# Antibody mutations against a Psychrobacter metal-transporting ATPase

The target is the lead, cadmium, zinc and mercury transporting ATPase of an unclassified Psychrobacter, possibly just one domain of it.

Target sequence: MTETKPIELSIEGMSCASCVGRVEKSLAKVAGVQQATVNLATERAWIKGDAQIQTSDLIEAVKKSGLRGQTGRTRPK

Starting antibody Fv, numbered sequentially along the heavy (H:) and light (L:) chains: VH: QVQLQESGPGLVKPSETLSLTCSVSGGLSPDNFYTWIRQPPGKGLEWVGYILLNGRTNYNPSLKSRITISVAPSKNHFSLELTSMTAADTAVYYCARTLGSLSSPDDYWGQGTLVTVSS VL: DIVMTQSPVSLPVTPGEPASISCNSSQSRPPNGAEIVVDWYLQKPGQSPKLMIYLTDERYFGVPDRFSGSGSGTDFTLKISRVEAEDVGVYYCMQSTKPPLTFGPGTRVDIK

In silico complex, binder last:
């Protein structure tokens, strides 16, 4: 398996520590994911794993945690 | 490695404002919550609220109108102000750097400082 | 607010024996759709609370593997497989799913 560059997602709606943990656990269960880190203050997730990770599966994992995730969008300011 | 220390007065008169500061050795991280918790003598723990490094706060609704939590990143401090103190606010006050990112979890508490509300 | 309860209130233990502490939440799923998870803290006499377990079943750094957490829905458990004298103190569960964050009332663990 070949590792790729980390994938970044923007995540909105986080308000507590368990939200971060649930999102990280859900992302870690996606096929090919080796590590997932979520930061509440920056509202971003960083995902490392093999090249077969599907971004749509990452977004769905975030949605199942009760939050919104996206790639390639300008972050709200 | 990270150490937190509460500082402020141990005695506050009724109706006055409590002001506490927490110093964080090792600096402030965007990956954590900076949290105040209190414990009345002989009783359980009560979450007061938190601040993030970007200034976002969340306060316990039972205290919300009386709480201000602030952060001074350049000084590695965060602070609690609690207005209109009464005897019910007598407690040990803890500051804490609590979990935010779980891939490198941090949870560190200060030793606590007793604040007594007395005339 | 999500109310947390704990049982027993007091748990006398013999070193070497297992111990189990229950924690229950007033809700299984708050309006944000997230499942309840709990963190467990130990407060030893004269000390500040120390995190033991987070996200229901994750052991915090440095916590011995004789400590384990489990549960789902409204029912959560902390287990100590073989109690040691250093394990005495008050154990608090806390829900960290929906602000305000709320603690259980605590379970006092003492040596018989």
């Amino acid at each position: 398996m070949t590792e790729t560059k980390p994938i970044e997602l923007s995540i909105e709606g986080m308000s507590c520590a368990s939200c971060v943990g649930r999102v990280e656990k859900s992302l870690a269960k996606v096929a090919g994911v080796q590590q997932a880190t979520v930061n509440l203050a920056t509202e971003r997730a960083w995902i490392k794993g093999d090249a077969q990770i599907q971004t749509s599966d990452l977004i769905e994992a975030v949605k199942k945690s009760g939050l919104r995730g996206q790639t390639g969008r300008t972050r709200p300011k | 490695q990270v150490q937190l220390q509460e500082s402020g007065p141990g005695l506050v008169k009724p109706s006055e404002t409590l002001s506490l500061t927490c110093s964080v050795s090792g600096g402030l991280s965007p990956d954590n919550f900076y949290t105040w918790i209190r414990q009345p003598p002989g009783k359980g723990l009560e979450w007061v609220g938190y601040i993030l490094l970007n200034g976002r706060t969340n306060y316990n609704p039972s205290l919300k109108s009386r709480i201000t939590i602030s952060v001074a990143p350049s000084k590695n401090h965060f602070s609690l102000e609690l207005t209109s103190m009464t005897a019910a606010d007598t407690a040990v006050y803890y500051c804490a750097r609590t979990l935010g990112s779980l891939s490198s979890p941090d949870d560190y508490w200060g030793q606590g400082t007793l604040v007594t509300v007395s005339s | 607010d999500i109310v947390m309860t704990q049982s027993p209130v007091s748990l006398p233990v013999t070193p070497g024996e297992p111990a189990s502490i229950s924690c229950n939440s007033s809700q299984s799923r708050p309006p944000n759709g997230a499942e309840i998870v709990v963190d467990w803290y130990l407060q030893k006499p004269g000390q500040s609370p120390k995190l033991m377990i987070y996200l229901t079943d994750e052991r915090y750094f440095g916590v011995p593997d004789r400590f384990s957490g489990s549960g789902s829905g409204t029912d959560f458990t902390l287990k100590i497989s073989r109690v040691e004298a250093e394990d005495v103190g008050v154990y608090y569960c806390m829900q960290s799913t929906k602000p305000p964050l709320t603690f259980g009332p605590g379970t006092r663990v003492d040596i018989k």

Every structure and outcome here came from a computer model, and none was measured in a laboratory.

## 1. H:Leu102Ser

In CDR-H3, H:Leu102 packed against Gly21 of the target helix, and its backbone hydrogen-bonded to target Glu24. The model judged the serine candidate less likely to bind than the reference, at this point the starting design. No reliable pose emerged. Glycine leaves a helix surface exposed, and serine was probably too small and polar to cover it.

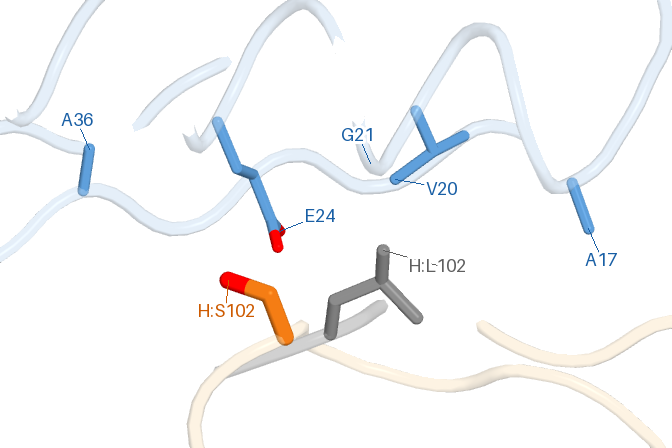
H:Leu102Ser overlaid on the reference pose, with the old side chain gray, the new one orange, and target residues including Gly21 and Glu24 blue. Only one of the repeated predictions is pictured each time, with dashes for its possible hydrogen bonds; some don't hold up in repeat predictions, and the text doesn't count them.

## 2. H:Tyr50Lys

H:Tyr50, in CDR-H2, hydrogen-bonded to the backbone of Ser15 in a target loop. Lysine made binding less likely, by the model, and left the pose uncertain. Although it can donate hydrogen bonds, its flexible, charged chain may have been a poor substitute for a rigid ring.

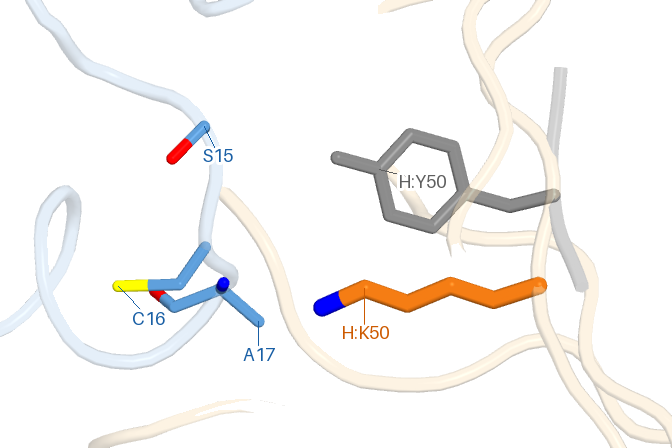
H:Tyr50Lys near target Ser15, Cys16 and Ala17.

## 3. H:Ser103Leu

H:Ser103 of CDR-H3 only grazed target Glu24. With leucine there, the predicted likelihood of binding fell. The antibody could not be placed with confidence, perhaps because the larger side chain crowded this spot.

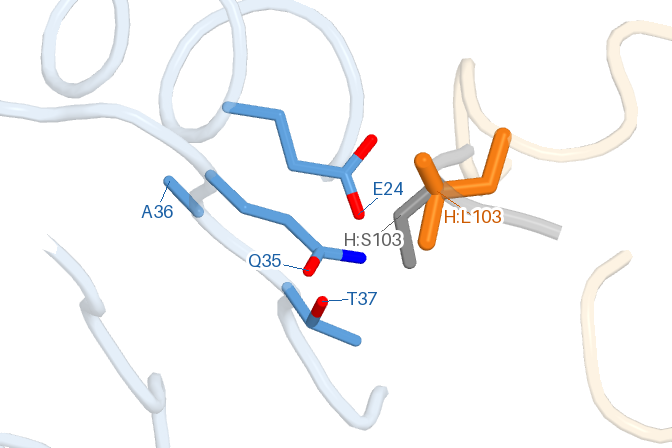
H:Ser103Leu near target Glu24, Ala36 and Thr37.

## 4. L:Asp57Trp

L:Asp57, in CDR-L2, formed a salt bridge with target Lys25. The model rated this candidate about as likely to bind as the reference, which was kept. Tryptophan made no lasting contact, but H:Leu102 now packed on Lys25, the L:Glu35 backbone bonded to target Arg22, and L:Pro99 shifted from target Cys16 to Ser15. The salt bridge seemed dispensable, possibly because L:Glu58 also paired with Lys25.

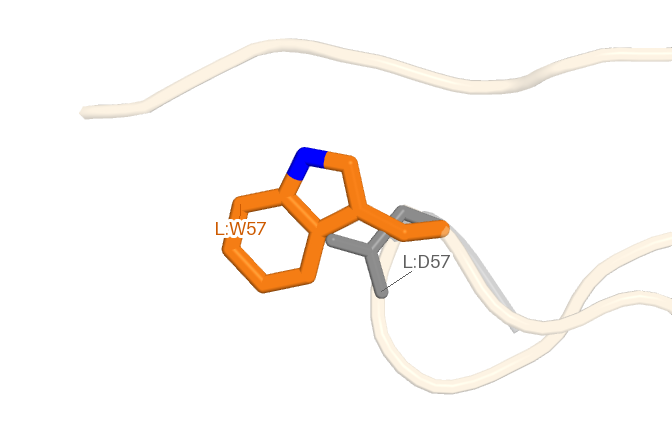
L:Asp57Trp, with the earlier antibody overlaid on the new pose and no target residue close enough to show.

## 5. H:Ser103Gly

Here H:Ser103, with its slight touch on target Glu24, lost its side chain. Binding became less likely in the model, and no dependable pose was found. Since leucine had also fared worse, the position seemed to need serine's small size together with its hydroxyl.

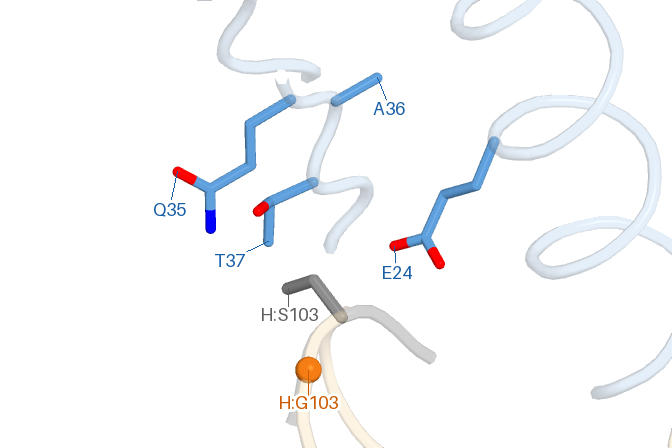
H:Ser103Gly overlaid on the reference pose, near target Glu24 and Thr37.

## 6. H:Asp106Ala

H:Asp106 of CDR-H3 had no persistent contact with the target. The alanine candidate was predicted to be less likely to bind and lacked a clear pose. The contacts did not explain this, though aspartate may have supported the loop's shape.

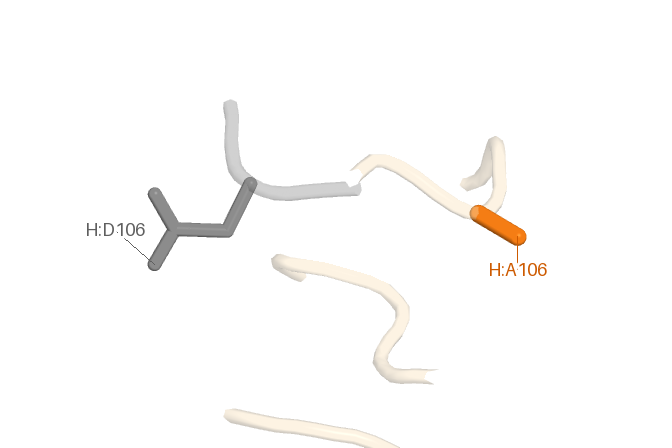
H:Asp106Ala overlaid on the reference pose, with no target residue in range.

## 7. H:Ser101Asn

In CDR-H3, H:Ser101 hydrogen-bonded to target Glu24. Asparagine lowered the modelled chance of binding, and the pose became unreliable. Its longer amide perhaps could not reproduce the hydroxyl's geometry.

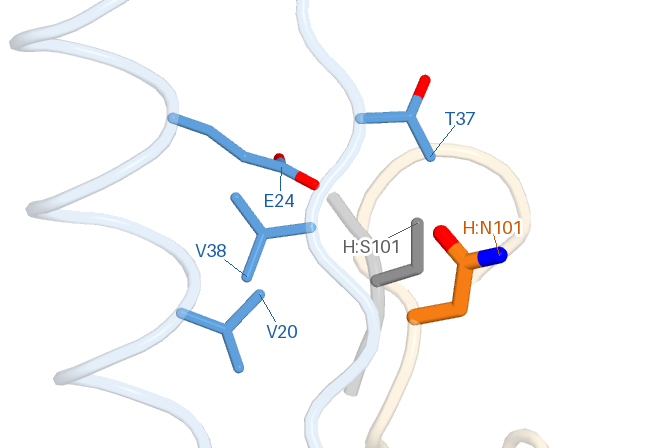
H:Ser101Asn near target Val20, Glu24 and Val38.

## 8. H:Tyr50Ser

This mutation replaced H:Tyr50, the partner of the target's Ser15 backbone, with a shorter hydroxyl-bearing residue. By the model, the candidate was less likely to bind, and it had no well-defined pose. Together with lysine, this suggested that a hydrogen-bond donor needed the ring to position it.

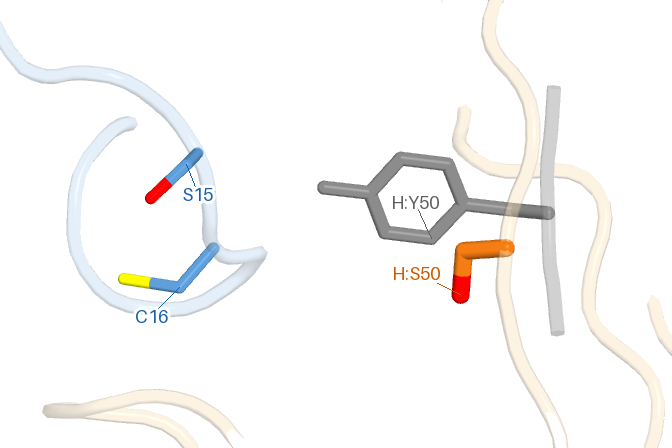
H:Tyr50Ser near target Ser15 and Cys16.

## 9. H:Asp31Leu

H:Asp31, in CDR-H1, made no consistent target contact. Leucine made the antibody far more likely to bind, by the model, and this candidate became the reference.

The new side chain packed on Thr37 and Asn39 of a target strand. Neighboring H:Pro30 also packed on Asn39 and formed backbone-to-backbone hydrogen bonds with target Leu40 and Ala41, while the L:Asp57 salt bridge disappeared. Replacing a charge that is costly to bury with a nonpolar group probably let the loop settle against the target.

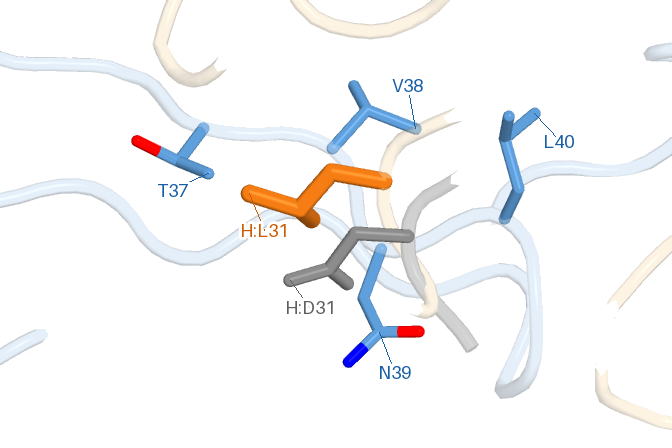
H:Asp31Leu beside target Thr37, Val38, Asn39 and Leu40.

## 10. H:Ser103Leu

In the new reference, H:Ser103 packed on target Thr37 and hydrogen-bonded to it. The model found the leucine candidate far less likely to bind and could not settle on a pose. Leucine cannot make that side-chain bond, which may explain why it cost more than before.

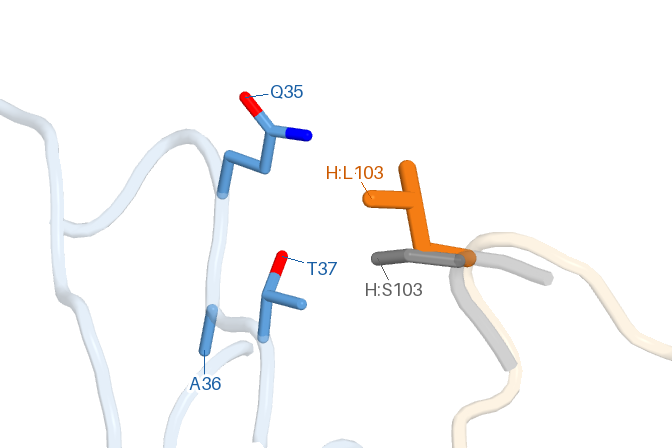
H:Ser103Leu near target Gln35, Ala36 and Thr37.

## 11. H:Thr98Leu

H:Thr98, at the base of CDR-H3, had no stable target contact. The predicted chance of binding dropped with leucine, which made none either. H:Leu52 gained packing on target Ala41 and H:Arg56 bonded to the Leu40 and Ala41 backbone, but H:Pro30 lost its packing and both backbone bonds. The added bulk may have displaced CDR-H1 indirectly.

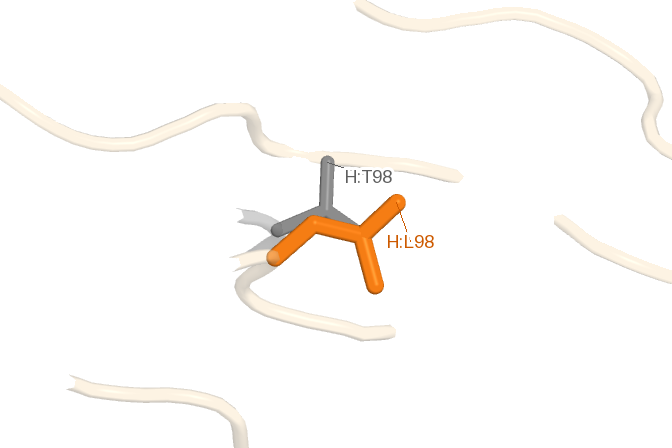
H:Thr98Leu, with no target residue near enough to draw.

## 12. H:Leu31Val

H:Leu31 rested on target Thr37 and Asn39. Valine left the candidate far less likely to bind, according to the model. It merely brushed target Val38 and Asn39, while H:Pro30 lost its Asn39 packing and H:Ser103 its bond to Thr37. Being nonpolar was apparently not enough without leucine's reach.

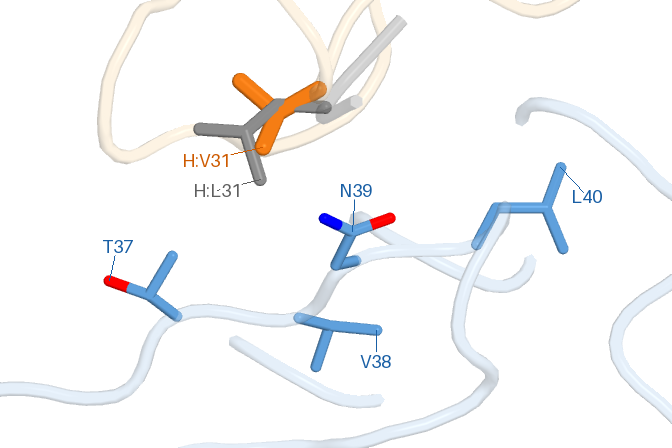
H:Leu31Val beside target Thr37, Val38 and Asn39.

## 13. H:Phe33Trp

H:Phe33 of CDR-H1 packed against target Cys16, Ala17 and Leu40. With tryptophan, modelled binding was far less likely, and no trustworthy pose remained. The double ring was probably too large for this mostly nonpolar niche.

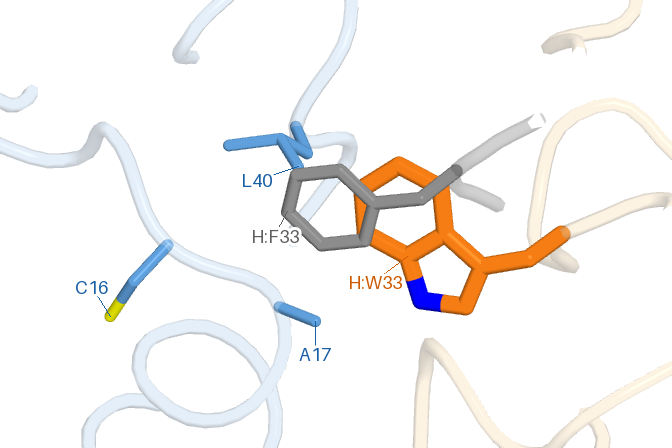
H:Phe33Trp among target Cys16, Ala17 and Leu40.

## 14. L:Leu101Glu

L:Leu101, in CDR-L3, did not steadily touch the target. The model considered the glutamate candidate more likely to bind, so it became the reference. Glutamate only grazed target Ala17. L:Ser96 traded a bond from its backbone to target Ser18 for one to the Ser18 backbone, and L:Pro99 lost its packing on Ser15. These shifts gave no clear explanation, though a negative charge can be favorable near the start of a helix, where Ala17 lies.

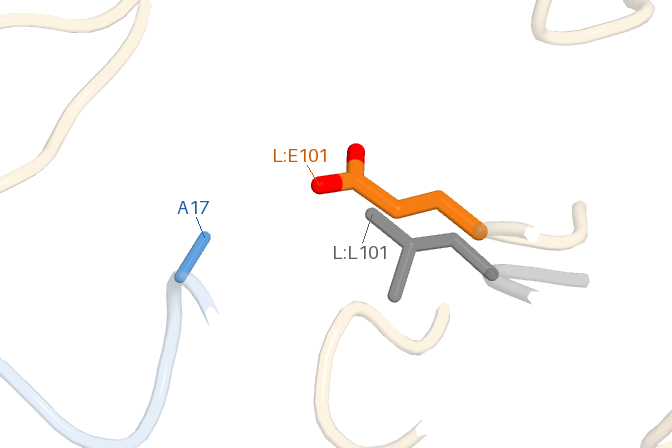
L:Leu101Glu near target Ala17.

## 15. H:Leu31Asn

H:Leu31, which packed on target Thr37 and Asn39, was exchanged for a polar residue of similar size. Binding was less likely, by the model. Asparagine held no lasting contact, and H:Ser103 lost its hold on Thr37. L:Leu55 moved from target Ser18 to Lys25, and the L:Asp57 salt bridge returned. Taken with aspartate and valine, this suggested that the site needed both length and nonpolar character.

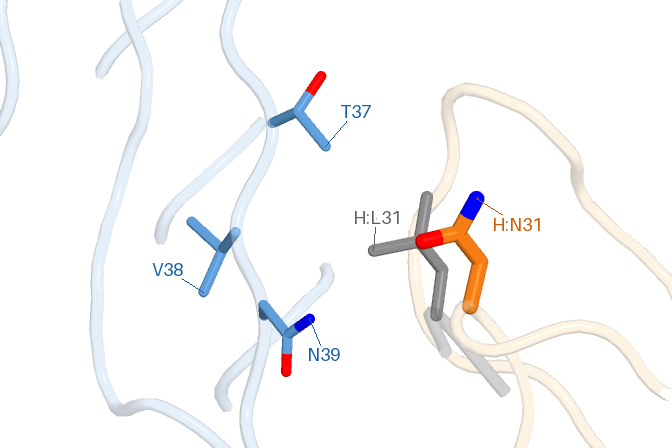
H:Leu31Asn beside target Thr37, Val38 and Asn39.

## 16. L:Pro99Leu

L:Pro99 of CDR-L3 lay in faint contact with target Ser15. Leucine raised the predicted likelihood of binding, and the mutation was carried into the reference. It touched Ser15 just as lightly, so the contacts did not account for the gain. Removing proline's backbone constraint may have eased the loop.

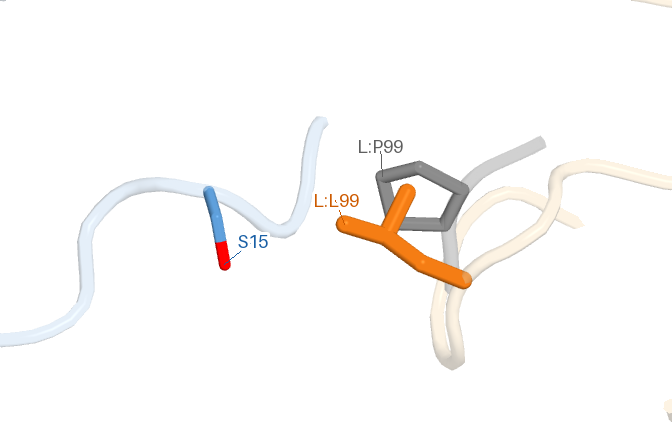
L:Pro99Leu near target Ser15.

## 17. H:Asn32Tyr

H:Asn32, in CDR-H1, skimmed target Leu40. The tyrosine candidate came out less likely to bind in the model. Its ring also only skimmed Leu40. H:Ser103 gained a bond to the target's Ala36 backbone, but H:Leu31 lost both packing contacts and H:Pro30 its bond to Ala41. The larger residue probably pushed its neighbors out of place.

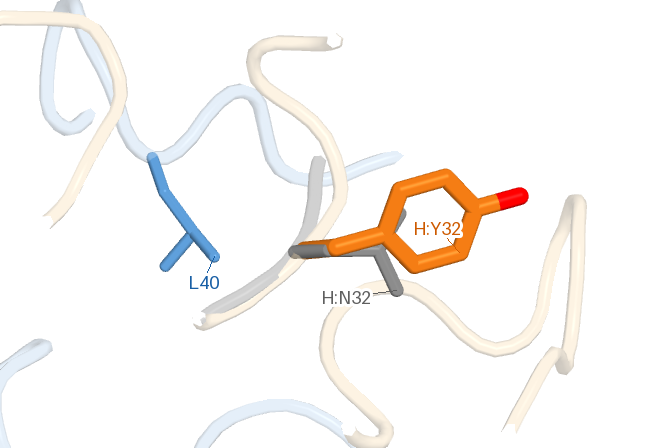
H:Asn32Tyr near target Leu40.

## 18. H:Tyr50Leu

H:Tyr50 both packed on target Ser15 and bonded to its backbone. By the model, leucine made binding less likely. It kept no regular target contact, and H:Pro30 lost its bond to target Ala41. All three replacements tried here suggested that the ring and hydroxyl worked together.

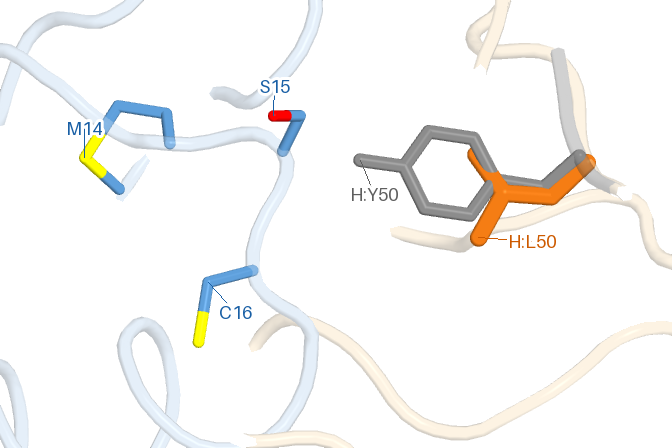
H:Tyr50Leu near target Met14, Ser15 and Cys16.

## The resulting design

The best design, candidate 16, carried H:Asp31Leu + L:Leu101Glu + L:Pro99Leu. The model rated it far more likely to bind than the start, with moderate confidence in its interface.

Final sequence: VH: QVQLQESGPGLVKPSETLSLTCSVSGGLSPLNFYTWIRQPPGKGLEWVGYILLNGRTNYNPSLKSRITISVAPSKNHFSLELTSMTAADTAVYYCARTLGSLSSPDDYWGQGTLVTVSS VL: DIVMTQSPVSLPVTPGEPASISCNSSQSRPPNGAEIVVDWYLQKPGQSPKLMIYLTDERYFGVPDRFSGSGSGTDFTLKISRVEAEDVGVYYCMQSTKLPETFGPGTRVDIK

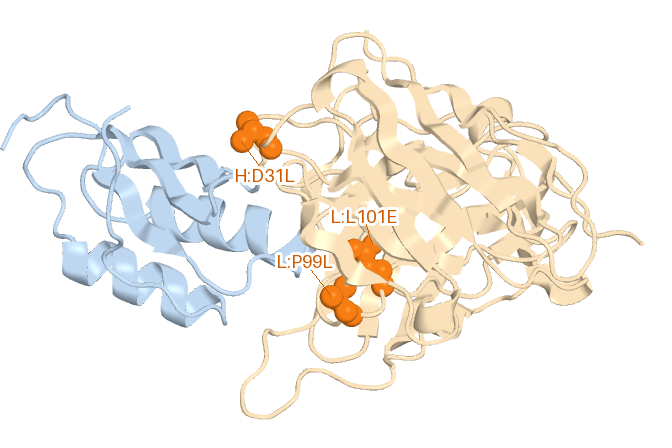
The final complex, with the target pale blue, the antibody pale orange and the mutated side chains as orange spheres.

## What the predictions favored

Along the target's Thr37–Ala41 stretch, the predictions favored leucine at H:31, a small hydroxyl at H:103, and a CDR-H1 arrangement that let H:Pro30 make its backbone bonds. Phenylalanine at H:33 suited the nonpolar patch of target Ala17, Val20 and Leu40, while tyrosine at H:50 reached the Ser15 backbone. On the target helix, H:Leu102 covered Gly21 and H:Ser101 bonded to Glu24.

Glutamate at L:101 and leucine at L:99 were favored despite little direct contact. The salt bridges from H:Arg56 to target Glu43 and L:Glu58 to Lys25 were present but never tested by mutation, as were the CDR-L3 contacts with target Cys16–Ser18 made by L:Ser96 and L:Thr97. The L:Asp57 salt bridge appeared optional.

The predictions argued against shorter or polar residues at H:31, replacing H:Tyr50 or H:Asp106, shrinking H:102 or H:103, and adding bulk at H:32, H:33, H:98, H:101 or H:103.